User: The target is a putative kinase from Rhodobacterales.

Target sequence: MSAPMHSEKLREGLQALRDGFLERVTARCLAIEGILAELDGSDEGHVAEADREAIQQHAHKTAGVAATFGFSVLGEKALAVEQLMTRADGTLPWSVARPEIEALLDEMEDALDEFS

Starting binder: SDKKFVEEKIEELLSILKDLESNEAKIRKFLASFFNPEYREEFLEILAGNPEEAREVIKELKEYLDRFPDLDEDYKDLIKFIIKEIEEELEKAA

Predicted complex (target, then binder):
Amino acid sequence: MSAPMHSEKLREGLQALRDGFLERVTARCLAIEGILAELDGSDEGHVAEADREAIQQHAHKTAGVAATFGFSVLGEKALAVEQLMTRADGTLPWSVARPEIEALLDEMEDALDEFS
Amino acid sequence: SDKKFVEEKIEELLSILKDLESNEAKIRKFLASFFNPEYREEFLEILAGNPEEAREVIKELKEYLDRFPDLDEDYKDLIKFIIKEIEEELEKAA
């Protein structure tokens, strides 16, 4: 004889919310990859304001909840990118930004692979 | 104790929710605290033991969602989940 598993129901509910989060991470990952693809491998130049704002918002939304869903490293990388983009003043070189953004994308891909 | 800490966090939550200015940084900090596995059950236990406060928290959470419909979907999902969990705890205690 065993009692119902109340914590299992809570876990299942959080898992459904996690799936929604990861679908949004997929969209953010594709959007950021699109921005990087326009650079065609070059790190010359500075991050344009439109790209800075787009990347900042994607990172901000990811950082806000990633740890809650058990993706602490993803949250850490997203916070680092958010902070970098927030402090940028039009002089942020792509050579500085790209490595941090690629670290975030790697963690997004890792989270999406573990999801399946 | 964990009880006093959680009671203080509930007061902090109500203060955040009643603030007319939208502040995602404050609600983000609360959500991280609420979903910490060490404290989440204590939050629910304290609220279940204090039904009037639990109903106030539910009311303020629902009003917060109405006031800020442009909140990120992940935040809205988490807030709706909290509402559901508190409502279920109150129904069990009834």

Reply: Every structure discussed here, and every gain, loss or lack of change in binding, is computed rather than measured.

User: Binder E73, in helix 5, rests against target R24. Would the E73Y variant bind less well than the starting sequence?

Reply: Yes, it is predicted to bind less well. No reliable pose emerges, but an acid plausibly suits the positive arginine better than tyrosine does.

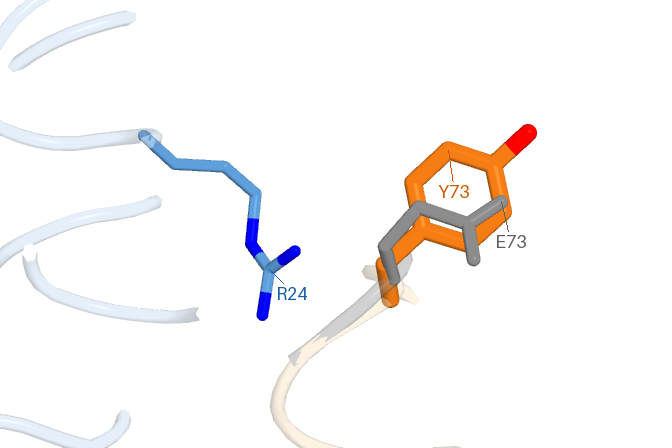
E73Y beside target R24, with the old side chain gray, the new one orange and target residues blue. Each close-up shows one of several predicted models, with close polar atoms joined by dashes; some don't hold up in repeat predictions, and the text doesn't count them.

User: Binder F81, in helix 5, covers target L10, G13, L14 and L17. I'm curious whether F81H holds the target more firmly.

Reply: No, less firmly in the prediction. Its placement is uncertain; polar histidine probably matches this leucine-rich patch poorly.

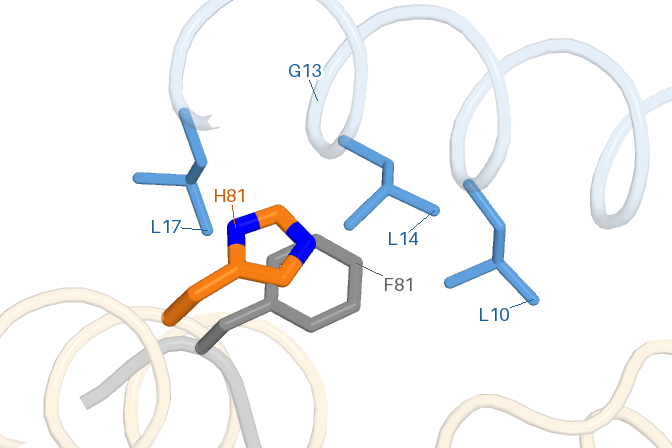
F81H with target L10, G13, L14 and L17.

User: In helix 5, binder D74 touches target F21 and V65 and forms salt bridges with target R24 and R28, while binder E85 touches target L10. Is D74Y+E85I worth pursuing?

Reply: No, predicted binding is far worse, with no dependable pose. Losing the salt bridges is a plausible cause, though either substitution could contribute.

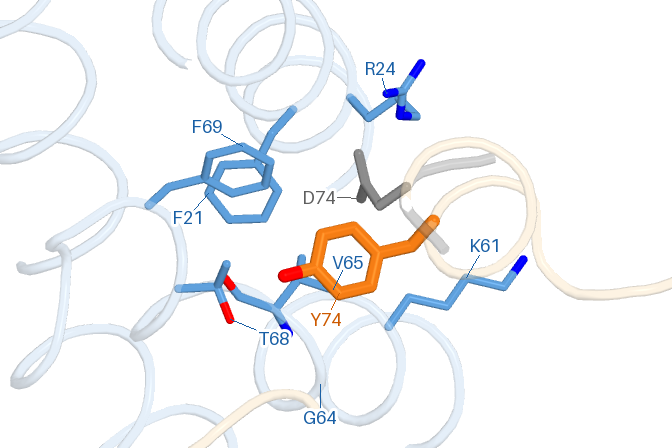
D74Y laid onto the earlier pose, near target F21, R24 and V65.

User: In helix 2, binder E24 hydrogen-bonds to target H60, and binder L31 grazes target T68. What happens with E24L+L31T?

Reply: Predicted binding deteriorates sharply, and the docking is unresolved. Leucine cannot keep that hydrogen bond, and threonine may weaken the helix.

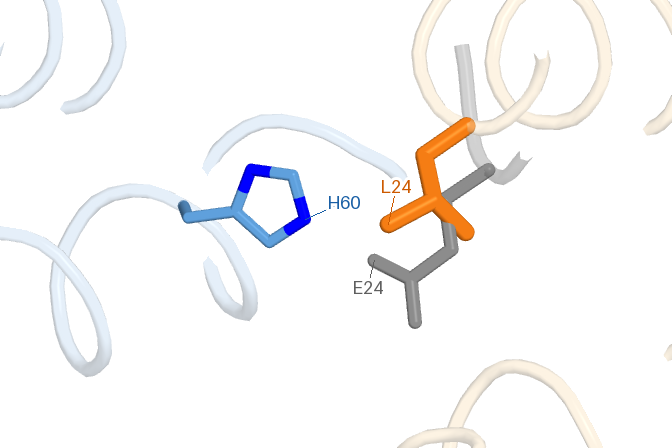
E24L beside target H60.

User: In helix 3, binder P37 has no steady target contact, and binder R40 brushes target L10 and L14. True or false: P37E+R40A would favor binding.

Reply: True, by prediction, and this variant becomes the parent sequence. Binder E37 forms a salt bridge with target R11, and binder A40 sits against target L10. Adding an acid and removing an arginine may both suit the nearby positive charge, but their effects are not separated.

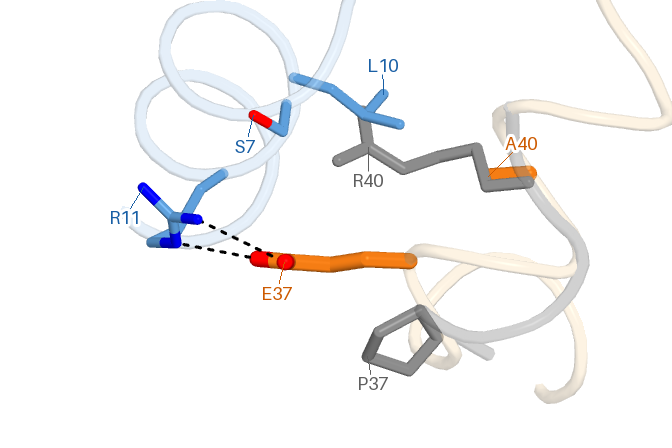
P37E+R40A near target S7, L10 and R11, with the old binder laid onto the new pose.

User: Binder L31 grazes target T68, and binder L78, in helix 5, lightly touches target L14, L17, T68 and F69. Is L31N+L78I a downgrade from the parent sequence?

Reply: Yes, a large predicted downgrade. The pose shifts: binder I78 meets target V65 and F69, but N31 has no lasting contact, and helix 2 loses contacts with target G64 and T68. A polar residue at 31 may disturb that helix's packing.

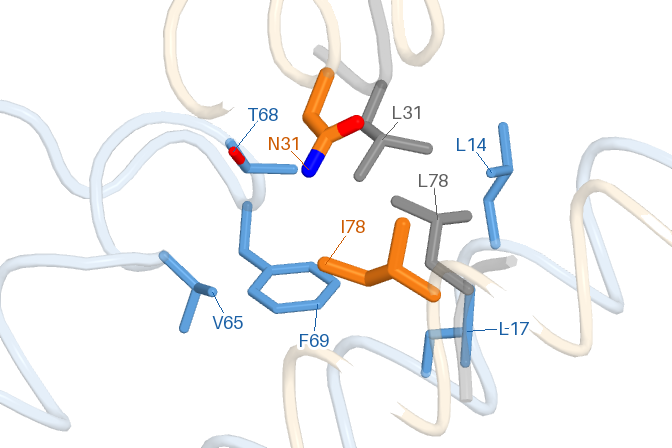
L31N+L78I with target L14, L17, V65, T68 and F69.

User: Binder loop residue D72 touches target V65, and binder D77, in helix 5, forms a salt bridge with target R24. Would D72S+D77Q bind less well?

Reply: Yes, it is expected to bind far less well. No trustworthy pose results, but removing two acids probably weakens attraction to this basic part of the target.

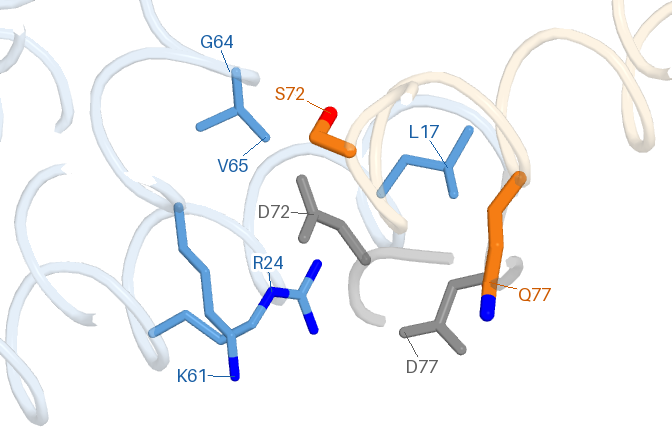
D72S+D77Q near target L17, R24, K61 and V65.

User: Binder D74 pairs with target R24 and R28 and contacts target F21, V65 and F69. Does D74Y alone leave the target more firmly bound?

Reply: No, the computed binding is much weaker, without a clear pose. This substitution is damaging by itself, probably because a bulky neutral ring cannot replace the salt bridges.

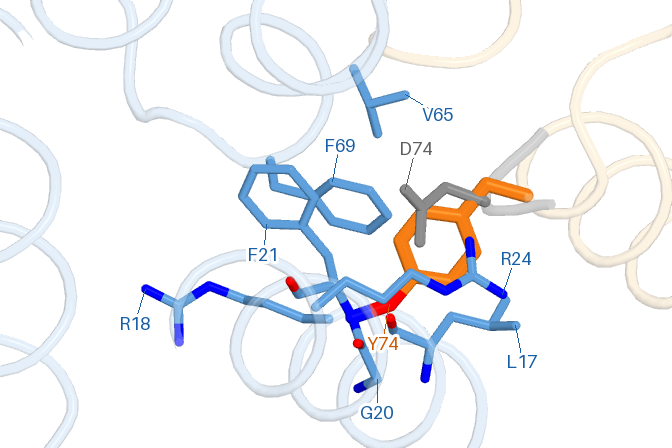
D74Y among target F21, R24, V65 and F69.

User: Binder D72 meets target V65, and binder F81 covers the target's leucine patch. Is D72T+F81H worth pursuing?

Reply: No, modelled binding is far worse, and the placement is unreliable. F81H is unfavorable alone in the starting sequence, and losing the loop's acid may add to the cost.

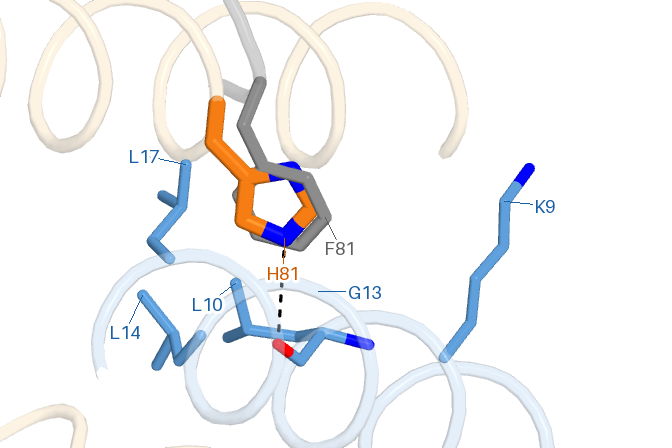
F81H near target K9, L10, G13, L14 and L17.

User: Binder D74 bridges target R24 and R28, while binder K92, late in helix 5, has no steady contact. What happens with D74V+K92L?

Reply: Binding is predicted to fall steeply, leaving no convincing pose. Valine, like tyrosine, removes the charge at 74, a likely cause, though K92L is untested alone.

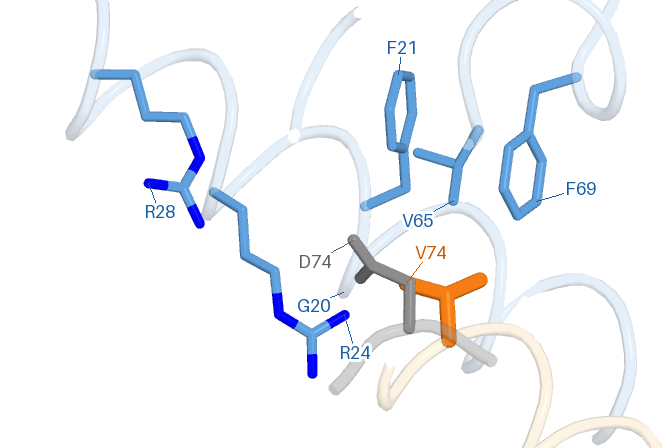
D74V with target F21, R24, R28, V65 and F69.

User: Binder L14, in helix 1, makes no lasting target contact. True or false: L14E would favor binding.

Reply: False; it is predicted to disfavor binding. Binder E14 makes no steady contact either, yet binder Y75 loses its packing and hydrogen bond with target T68. The effect is presumably indirect, perhaps through the binder's own packing.

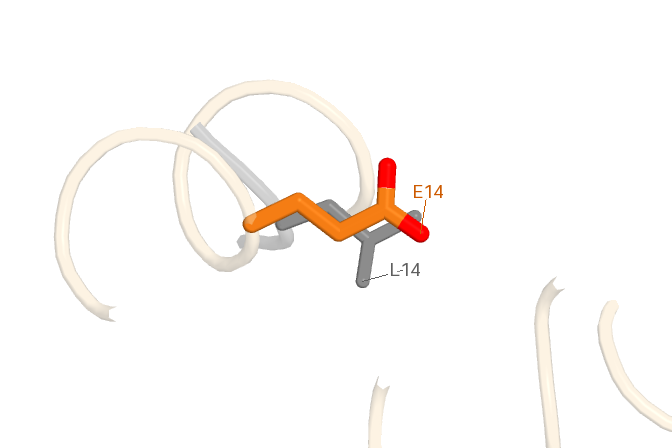
L14E, with no target residue close enough to draw.

User: Binder L78 only skims target L14, L17, T68 and F69. Should L78I alone be considered a downgrade?

Reply: No, it is a predicted upgrade and joins the parent sequence. Binder I78 settles against target L17 and F69, and binder F35 also reaches target L17. Isoleucine's branching seems to fit this hydrophobic surface better, which points to L31N, alone or in combination, as the earlier problem.

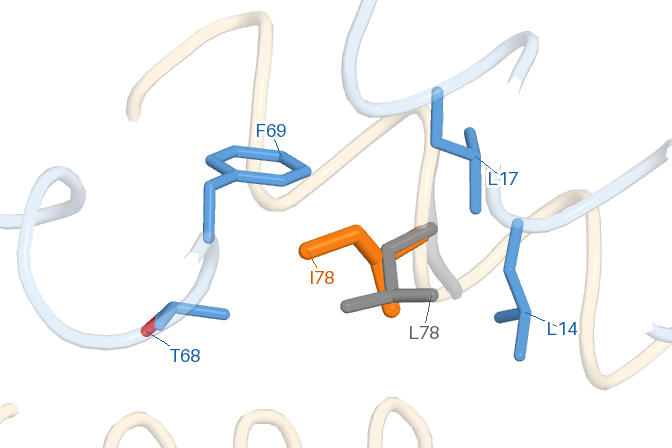
L78I with target L14, L17, T68 and F69.

User: Binder L44, in helix 3, brushes target L10. Binder Y75, in helix 5, lies on target G64, V65 and T68, hydrogen-bonding to T68 and the G64 backbone. Would L44Y+Y75W bind less well?

Reply: Yes, far less well by prediction. Binder Y44 contacts target L10, but W75 makes neither hydrogen bond, and binder E37 and A40 lose target R11 and L10. The larger rings may crowd the interface.

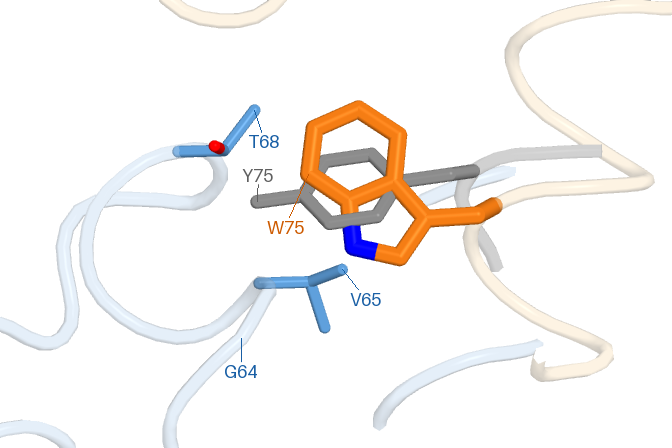
Y75W against target G64, V65 and T68.

User: Binder E85 now forms a salt bridge with target K9. I wonder whether E85M holds the target more firmly.

Reply: No, about as firmly in the model, so the parent sequence keeps E85. Methionine lies along target K9 and L10, and that packing may offset the lost salt bridge.

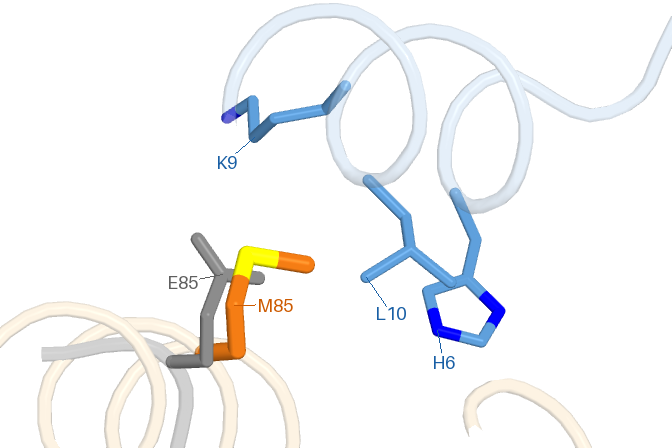
E85M near target H6, K9 and L10.

User: Binder Y75 hydrogen-bonds to target G64 and T68, and binder F81 spans target L10, G13, L14 and L17. Is Y75H+F81V worth pursuing?

Reply: Yes, it is predicted to bind better, and both substitutions enter the parent sequence. Binder H75 keeps a hydrogen bond to target T68, while V81 touches just G13 and L14 on the target. Binder E41 gains contact with target M5 and H6, including a backbone hydrogen bond. Smaller side chains may let helix 3 settle closer, though neither substitution can take sole credit.

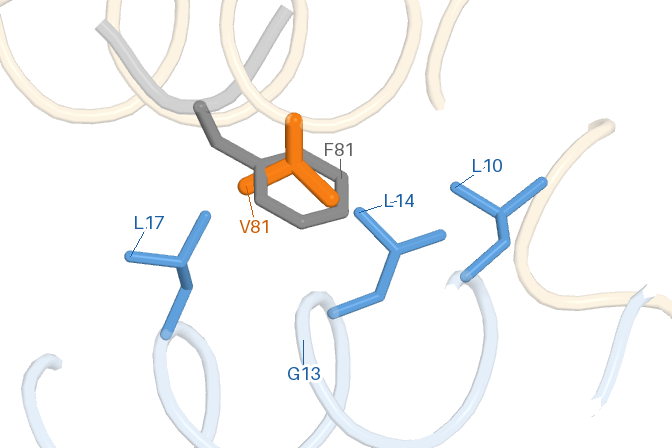
F81V with target L10, G13, L14 and L17.

User: Binder I82, in helix 5, grazes target L10. What happens with I82V?

Reply: Predicted binding stays level, and I82 is retained. Valine touches target L10 just as lightly, so the missing carbon apparently matters little.

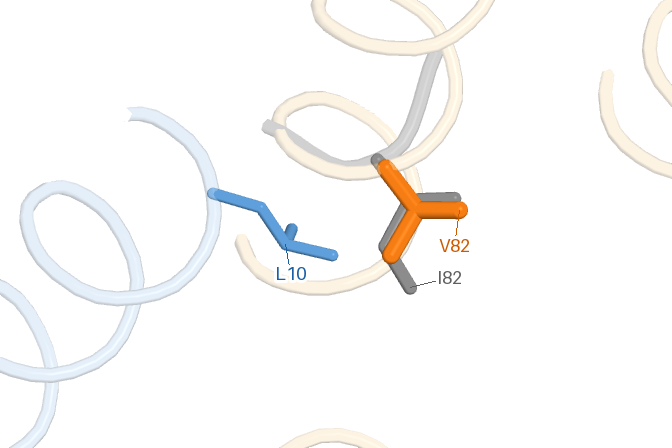
I82V beside target L10.

User: Binder A32, in helix 2, sits against target T68, and binder E88, in helix 5, forms a salt bridge with target K9. True or false: A32V+E88L would favor binding.

Reply: False; it is expected to disfavor binding strongly. Binder V32 touches target A67 and T68, L88 has no steady contact, and the pose shifts. Extra bulk at 32, the lost salt bridge, or both could be responsible.

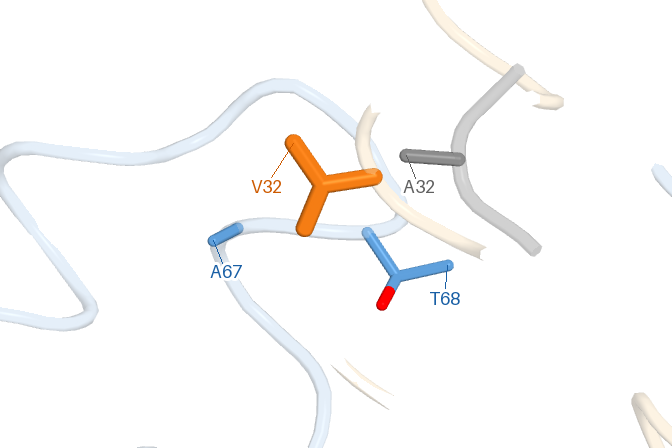
A32V against target A67 and T68.

User: Binder V81 touches target G13 and L14, while binder K92 has no regular partner on the target. Is V81F+K92A a downgrade?

Reply: Yes, a predicted downgrade. Binder F81 regains target L10 and L17, but binder E41 loses target M5 and H6. This fits the idea that a small hydrophobic residue at 81 helps E41 approach, although K92A may contribute.

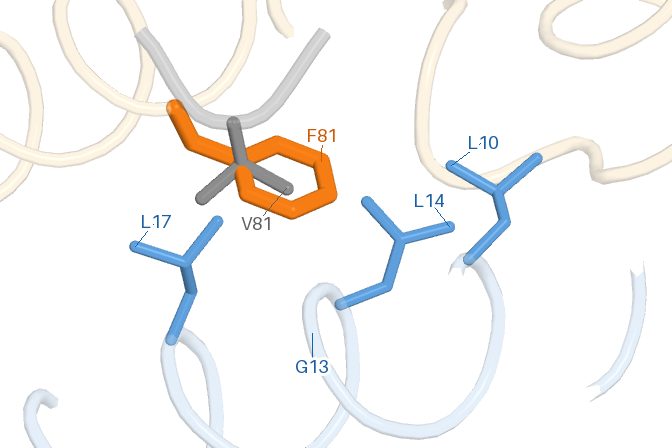
V81F with target L10, G13, L14 and L17.

User: Binder L44 now contacts target H6, S7 and L10, and binder E89, in helix 5, hydrogen-bonds to target H6. Would L44N+E89S bind less well?

Reply: Yes, computed binding is far weaker, with no settled pose. Asparagine gives up hydrophobic packing, and serine may be too short to reach target H6.

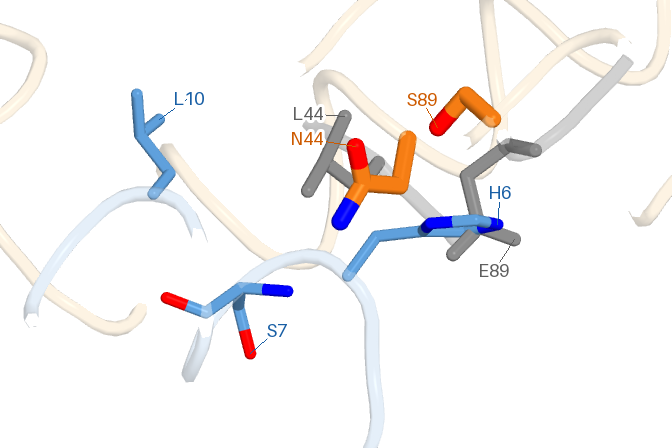
L44N+E89S near target H6, S7 and L10.

User: Which design is best overall?

Reply: The one carrying P37E+R40A+Y75H+L78I+F81V, which is predicted to bind far better than the start and has a confidently modelled interface.

Final binder: SDKKFVEEKIEELLSILKDLESNEAKIRKFLASFFNEEYAEEFLEILAGNPEEAREVIKELKEYLDRFPDLDEDHKDIIKVIIKEIEEELEKAA

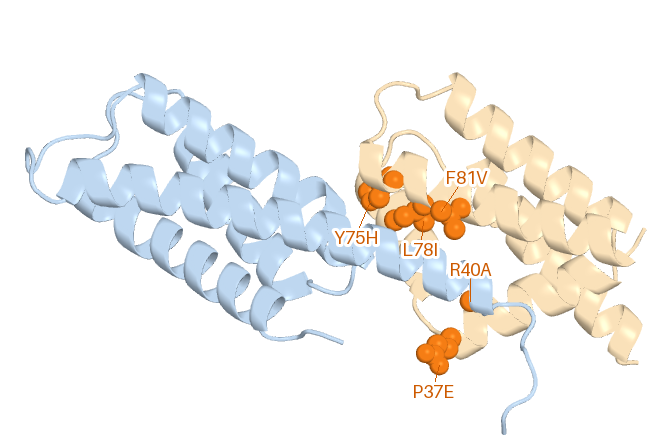
The final complex, with the target pale blue, the binder pale orange and side chains that differ from the start as orange spheres.

User: What does this target want from a binder?

Reply: The predictions favor a hydrophobic center, with binder F35, I78 and V81 covering target G13, L14, L17 and F69, and binder L44 against target L10. Beside target T68, they favor a small residue at binder position 32 and a compact hydrogen-bonding ring at 75.

Around that center they favor acids: binder D74 at target R24, E37 at target R11, E88 at target K9, and E41 and E89 at target H6. The evidence is clearest for D74 and I78, since many other positions change only in pairs or not at all. Binder position 82 tolerates valine, and 85 tolerates methionine.

The predictions argue against removing acids from binder positions 72 to 77, placing polar residues at 14, 31, 44 or 81, and adding bulk at 32, 44 or 75.